# Designing an antibody against an acidic face of acyl carrier protein

The surface this binder covers is rich in carboxylates. It runs from the end of a helix through a loop and a short strand to a neighbouring helical turn and loop. It belongs to an acyl carrier protein from Alphaproteobacteria, and the binder is an antibody Fv with a heavy chain (HC) and a light chain (LC).

Target: MDKASVTQELTEIFEDVMDLDEVTLEDGTTANDIEEWDSLSHVRLIIAIERHYGIKFSNAEIESLKQFGDIVALVLTKAA

Starting design: VH: QVQLLESGGGLVQPGRSLRLSCAASGFTLSKSSMHWVRQPPGKGLEWVSGSSRSANNIVYADSVKGRFTISRDSAKNSLHLQMNSLRVEDTALYYCAKYLTMITPDLQRLAYFEIWGQGTMVTVSS VL: AIRMTQSPSSLSASVGDRVTITCRASQSVGKILNWYQQKPGKAPNLLIYAASILHSGVPSRFSGSGSGTDFTLTISSLQPEDFATYYCQQGYRSPLTFGGGTKVEIK

Here is the predicted structure of the unmutated complex.
Amino acid sequence: MDKASVTQELTEIFEDVMDLDEVTLEDGTTANDIEEWDSLSHVRLIIAIERHYGIKFSNAEIESLKQFGDIVALVLTKAA
Amino acid sequence: QVQLLESGGGLVQPGRSLRLSCAASGFTLSKSSMHWVRQPPGKGLEWVSGSSRSANNIVYADSVKGRFTISRDSAKNSLHLQMNSLRVEDTALYYCAKYLTMITPDLQRLAYFEIWGQGTMVTVSS
Amino acid sequence: AIRMTQSPSSLSASVGDRVTITCRASQSVGKILNWYQQKPGKAPNLLIYAASILHSGVPSRFSGSGSGTDFTLTISSLQPEDFATYYCQQGYRSPLTFGGGTKVEIK
């Protein structure tokens, strides 16, 4: 799997969870940038990502996520 | 070709029900925000109801709350409006419309009606 | 609900005239303000979104401006095909609301 395909898949998951028709997400995009991305929807986002890739994130891994690019990098590591 | 086609309008008596349908072609309706907007003859546009992409967020104009129900049929790629307890003031041309909500790379929020159908006429009269 | 007040409700102008239509919101809508054109017997068409951005295929004689509560649609040189009713619409908060419309008649 490459970064481009994971970014596209994560963007689609993000749009579904946040109920947005189109979003352009960059590596530096944070929850502060997007009103729909709050503590509750973050939990739903993590669960949706785990289901899509068949993976589990540890508490330490979840706490390390500061921006969208961190999620992409973590998925590339754990789903490889 | 992206299109929306409404149907199900007609002449009905006050207090009766009518079900409107909107067939979408050229795009997947289940991935879009979809709305009903009406226009009484010779008057302006009035928003009626909207369903977000996930259908987790369904909203109604106060004038139709409790009487109208918006819904989707993913198998038929269609949007519906069940209109109960119809009143004379519900007389209008009813448009189905695709609504776009977007956040751009520079974090600008956009929200507008991108595609409209041709409308189906509902007349409520004794 | 955010009330949208359009002015004027109608106007008559000659081909080549500059036409200005205003729209006022009862509370701030930021830049989430759209303009639609509706010709007789037809569905509305998007002209301008985000207060000032022309939709694809819209002639450059159309322009929009404003932010917050006060918005303007301008047609710099009116053409015969611009005979229509124009509506502003806020997308900032549900319930979504339209202005009352401005009918433009060409002499």

All structures and binding effects here are computed predictions, not measurements. Numbering is sequential along each chain rather than by an antibody scheme. Binder residues carry HC or LC, and unprefixed residues are the target's.

At the start, CDR-H1 and CDR-H2 meet the stretch from Asp16 to Asp21. CDR-H3 pairs its backbone with Asp21, Glu22 and Thr24, then reaches Asp33, Ile34 and Glu36. Each round alters the current lead, initially the starting design, and is compared with it.

## Round 1: HC L100I

HC L100I yields a binder predicted to grip the target about as firmly as the current lead. In CDR-H3, HC Leu100 rests against Asp21, whereas isoleucine only grazes it. HC Arg109 gains a salt bridge with Glu35, but with no net benefit, leucine stays.

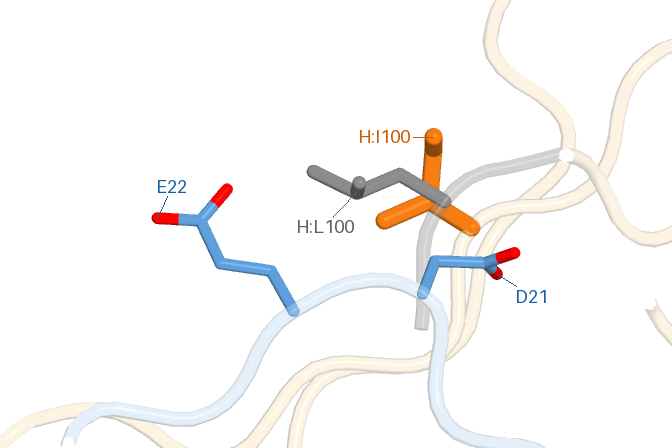
HC L100I near Asp21 and Glu22, with the old side chain gray, the new one orange and target residues blue. These views use one predicted model apiece and draw its polar contacts as dashes; the description keeps to bonds found in a majority of the models.

## Round 2: HC K31Y and S52Q

The HC K31Y and S52Q variant is predicted to bind less strongly. Before the replacements, HC Lys31 in CDR-H1 brushes Asp21 and HC Ser52 in CDR-H2 hydrogen-bonds to Asp19. The variant has no reliable pose. Losing a positive charge or crowding Asp19 could be responsible, and neither replacement is kept.

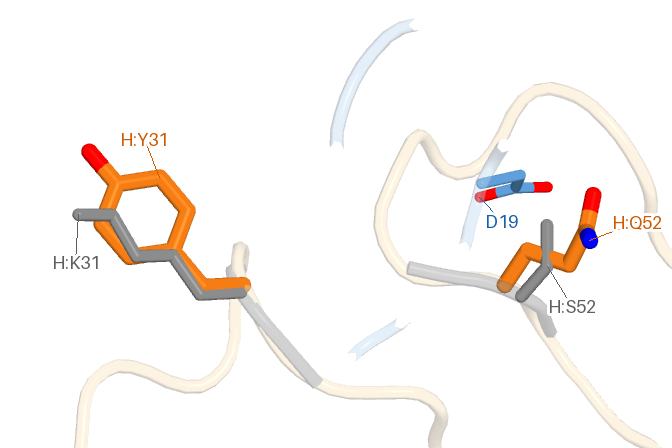
HC S52Q and K31Y with Asp19, overlaid on the earlier design's pose.

## Round 3: HC T101N

After HC T101N, predicted binding remains comparable. HC Thr101 in CDR-H3 hydrogen-bonds to Asp21 through both side chain and backbone. Asparagine keeps the backbone bonds to Asp21, loses the pairing with Glu22 and turns its side chain to the backbone of Asp19. The trade appears even, and threonine stays.

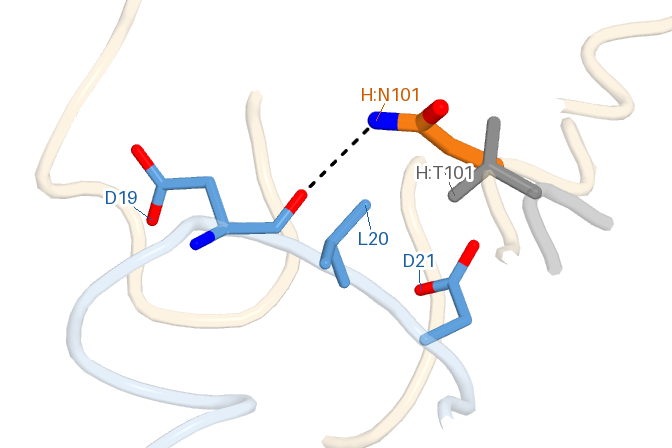
HC T101N beside Asp19, Leu20 and Asp21.

## Round 4: HC S52P

Computationally, the binder carrying HC S52P binds comparably to the current lead. Proline lies against Asp19 in place of serine's hydrogen bond. HC Thr101 gains a bond to the Asp19 backbone, and HC Arg109 and LC Arg93 form salt bridges with Glu35, while HC Ile103 loses its backbone pairing with Thr24. These shifts may cancel, and serine is retained.

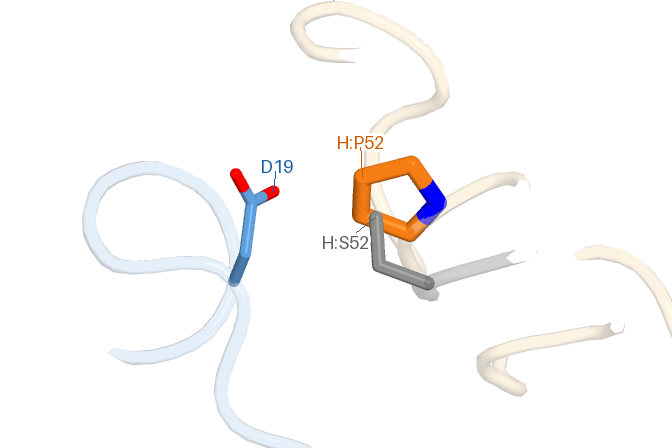
HC S52P next to Asp19.

## Round 5: HC R53E and T101L

The binder is altered by HC R53E and T101L, and its predicted grip loosens greatly. HC Arg53 in CDR-H2 forms a salt bridge with Asp16 and bonds to the backbone of Leu20 and Asp21. Glutamate reverses that charge among carboxylates, while leucine removes the hydroxyl of HC Thr101. Repulsion is plausible, but no dependable pose emerges and the effects cannot be separated. Both are dropped.

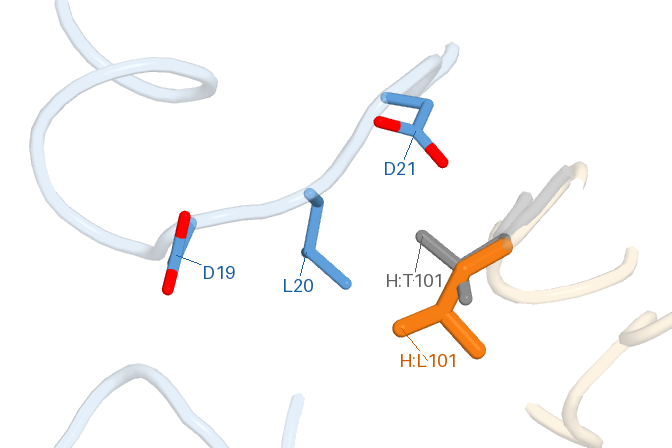
HC T101L with Asp19, Leu20 and Asp21, overlaid on the earlier design's pose.

## Round 6: HC M102K

The predicted verdict on HC M102K is beneficial. HC Met102 in CDR-H3 lies against Glu22. Lysine preserves that packing and adds a salt bridge, probably because it pairs a similarly long chain with a positive tip. HC Ser33 in CDR-H1 also gains a side-chain hydrogen bond to Asp21. This variant becomes the current lead.

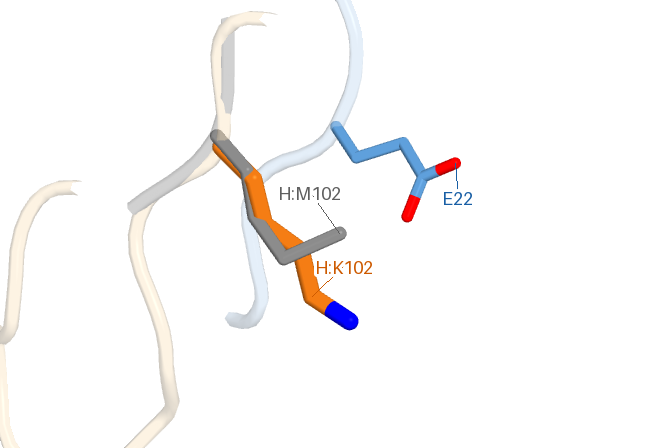
HC M102K alongside Glu22.

## Round 7: HC P105A and LC K31T

HC P105A with LC K31T yields a binder predicted to grip much more firmly. In CDR-H3, HC Pro105 touches Thr24, while alanine touches both Thr24 and Glu26, perhaps because removing the ring lets the loop settle. LC position 31, in CDR-L1, makes no lasting contact either way. HC Lys31 gains a salt bridge with Asp16. Neither replacement can be credited alone, and both carry forward.

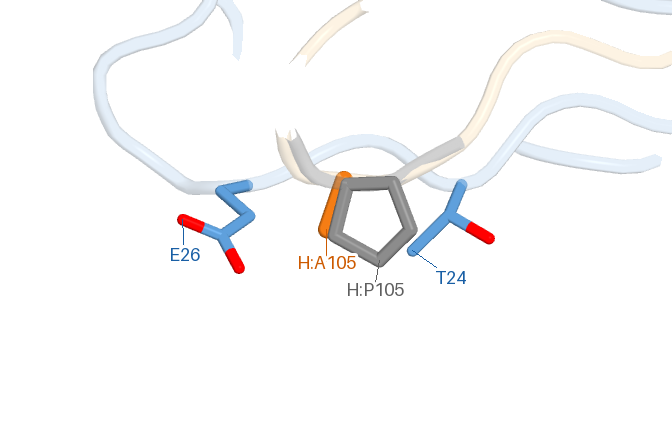
HC P105A with Thr24 and Glu26.

## Round 8: HC S33A

The HC S33A variant is predicted to bind less strongly. HC Ser33 bonds to Asp21 through its hydroxyl and backbone, but alanine hardly reaches it. HC Thr101 also loses its bonds to the Asp21 backbone, suggesting that the serine steadies a wider network. Serine stays.

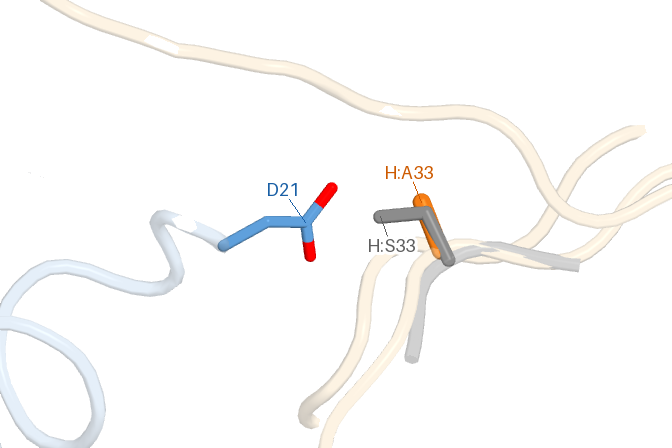
HC S33A near Asp21.

## Round 9: HC S33A, T101I and A111N

After HC S33A, T101I and A111N, predicted binding deteriorates. HC Ala33 and HC Ile101 keep their backbone bonds, but neither offers Asp21 a hydroxyl. HC position 111, in CDR-H3, has no persistent contact before or after, and HC Ser52 gains packing against Asp19. The decline fits round 8, and the set is dropped.

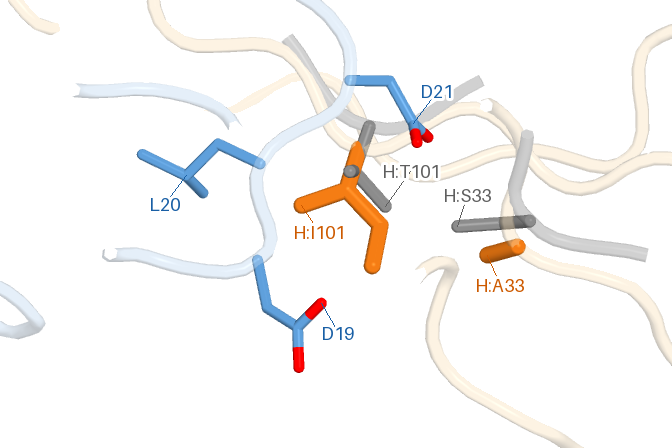
HC T101I and S33A with Asp19, Leu20 and Asp21.

## Round 10: HC T101I

Computationally, the binder carrying HC T101I alone binds comparably to the current lead. Isoleucine loses threonine's side-chain hydrogen bonds but preserves the backbone bonds to Asp21 and Glu22. The salt bridge from HC Lys31 to Asp16 also disappears. This hydroxyl thus seems more dispensable than that of HC Ser33, though threonine stays.

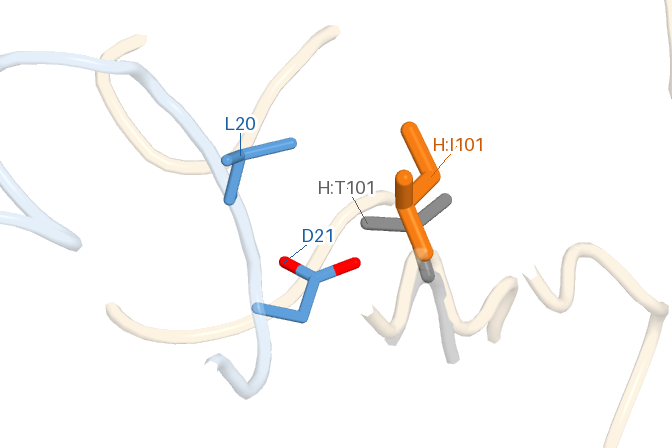
HC T101I beside Leu20 and Asp21.

## Round 11: HC A55G, HC A111N and LC H55Q

The binder is altered by HC A55G, HC A111N and LC H55Q, and its predicted grip tightens. These positions, in CDR-H2, CDR-H3 and CDR-L2 respectively, make no sustained target contact before or after. HC Lys31 switches its salt bridge from Asp16 to Glu12, and HC Arg53 loses its packing against Asp19 and its bond to the Leu20 backbone. The contacts do not explain the gain. All three replacements enter the current lead.

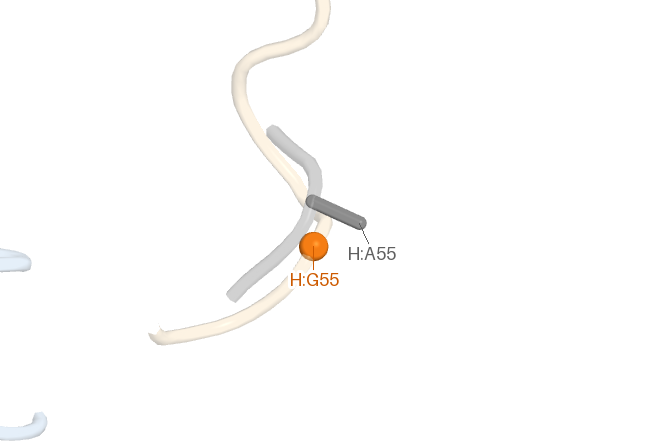
HC A55G, with no target residue close enough to be drawn.

## Round 12: HC R53D and T101Q

The predicted verdict on HC R53D with T101Q is strongly detrimental. HC Asp53 rests against Asp19, loses arginine's salt bridge with Asp16 and puts negative charge near Asp21. HC Gln101 keeps only its backbone bonds. HC Ser52 and HC Leu100 gain packing, but HC Lys31 releases Glu12 and HC Ser33 releases Asp21. As in round 5, charge reversal is a likely but unisolated cause. Both are discarded.

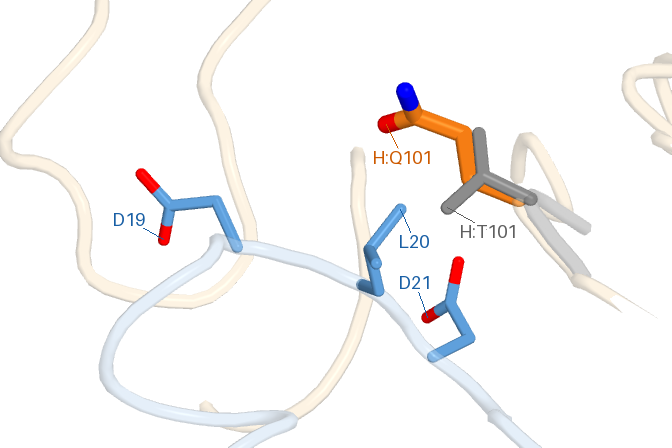
HC T101Q near Asp19, Leu20 and Asp21.

## Round 13: HC L107F

HC L107F yields a binder predicted to grip less firmly. Both side chains lie against Asp33 from CDR-H3, but with phenylalanine, HC Ile103 loses contact with Ile34. The larger ring may shift the loop away from this rare hydrophobic foothold. Leucine stays.

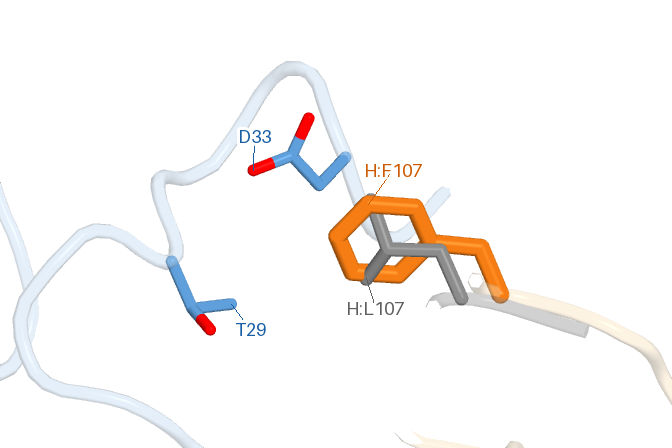
HC L107F with Thr29 and Asp33.

## Round 14: HC S52Q, T101S and R109Q

The HC S52Q, T101S and R109Q variant is expected to bind far less strongly. These replacements enlarge the residue bonded to Asp19, trim one bonded to Asp21 and neutralize the CDR-H3 arginine paired with Glu36. No trustworthy pose emerges, so the cause remains uncertain. None is kept.

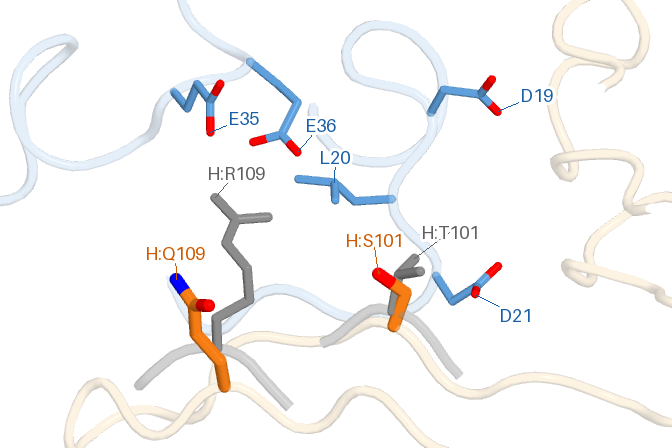
HC T101S and R109Q with Asp19, Leu20, Asp21, Glu35 and Glu36, overlaid on the earlier design's pose.

## Round 15: HC R53H, L100P and R109H

After HC R53H, L100P and R109H, predicted binding deteriorates sharply. Histidine, shorter and mostly neutral, displaces the arginines paired with Asp16 and Glu36. HC Leu100 only skims Asp21 and Glu22, but proline could distort the backbone beside HC Thr101. Without a reliable pose these remain inferences, and all three are dropped.

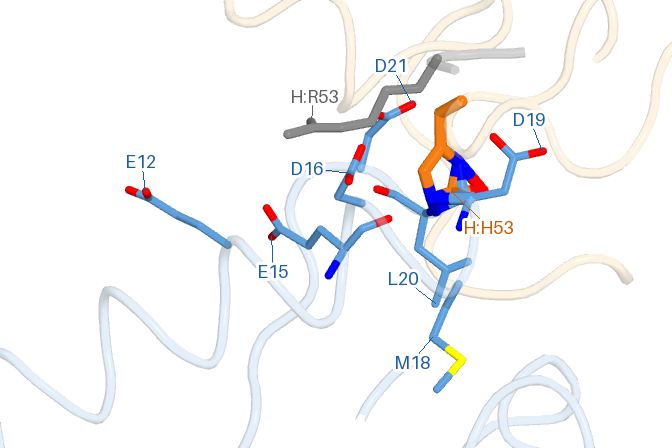
HC R53H with Glu12, Glu15, Asp16, Met18, Asp19, Leu20 and Asp21.

## Round 16: HC R109Y

Computationally, the binder carrying HC R109Y compares very unfavorably with the current lead. Tyrosine cannot reproduce arginine's salt bridge with Glu36, and the variant has no settled pose. Lost charge is a likely reason, consistent with rounds 14 and 15, although the ring's shape may contribute. Arginine stays.

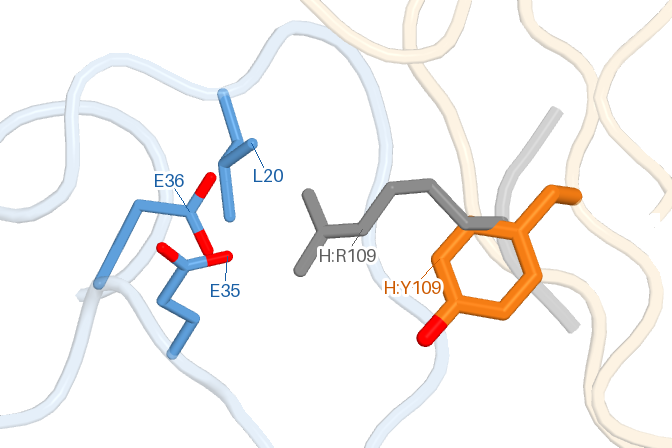
HC R109Y with Leu20, Glu35 and Glu36, overlaid on the earlier design's pose.

## Round 17: HC S33R, I103L and A105S

The binder is altered by HC S33R, I103L and A105S, and its predicted grip loosens greatly. Arginine may crowd Asp21 where serine fits. Leucine reshapes the residue that touches Ile34 and pairs with the Glu22 and Thr24 backbone, while HC Ser105 adds polarity beside Thr24 and Glu26. No dependable pose reveals which matters, and none is kept.

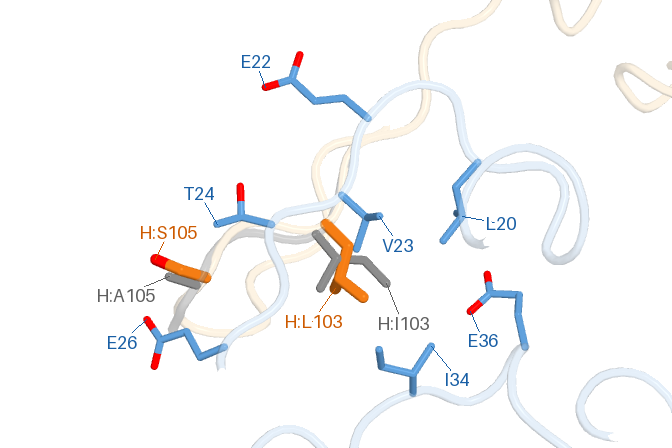
HC I103L and A105S with Leu20, Glu22, Val23, Thr24, Glu26, Ile34 and Glu36.

## What this target wants from a binder

The best design comes from round 11 and carries HC A55G, M102K, P105A and A111N with LC K31T and H55Q. It is predicted to bind far better than the start, with a confidently modelled interface.

Final design: VH: QVQLLESGGGLVQPGRSLRLSCAASGFTLSKSSMHWVRQPPGKGLEWVSGSSRSGNNIVYADSVKGRFTISRDSAKNSLHLQMNSLRVEDTALYYCAKYLTKITADLQRLNYFEIWGQGTMVTVSS VL: AIRMTQSPSSLSASVGDRVTITCRASQSVGTILNWYQQKPGKAPNLLIYAASILQSGVPSRFSGSGSGTDFTLTISSLQPEDFATYYCQQGYRSPLTFGGGTKVEIK

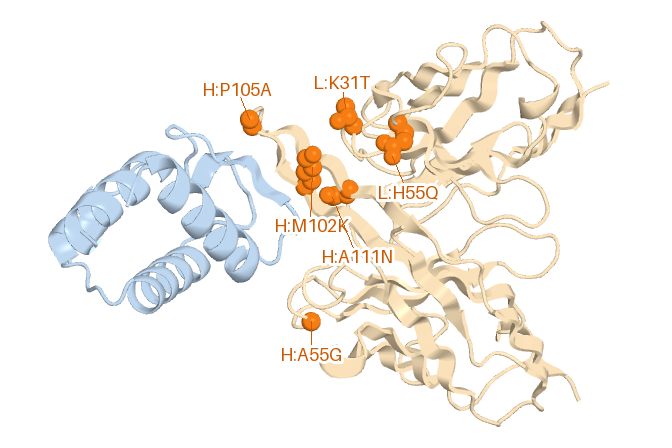
The final complex, with the target pale blue, the binder pale orange and side chains that differ from the start as orange spheres.

The predictions favor long, positive side chains placed at particular carboxylates: HC Arg109 at Glu36, HC Lys102 at Glu22, HC Arg53 at Asp16 and HC Lys31 at Glu12. Single replacements support the first two, while the others change only in combinations.

They also favor compact residues around the central loop. The hydroxyl of HC Ser33 serves Asp21, and HC Ser52 and HC Ser54 bond to Asp19, although proline is tolerated at HC position 52. HC Thr101 and HC Ile103 pair backbones with Asp21, Glu22 and Thr24, and HC position 101 also accepts asparagine or isoleucine. Aliphatic side chains complete the fit: HC Ile103 at Ile34, HC Ala105 at Thr24 and Glu26, and HC Leu107 at Asp33.

The predictions argue against removing the HC Ser33 hydroxyl, giving up HC Arg109 or placing phenylalanine at HC position 107. On evidence from combinations only, they also disfavor acidic residues at HC position 53 and long side chains at HC positions 33 and 52.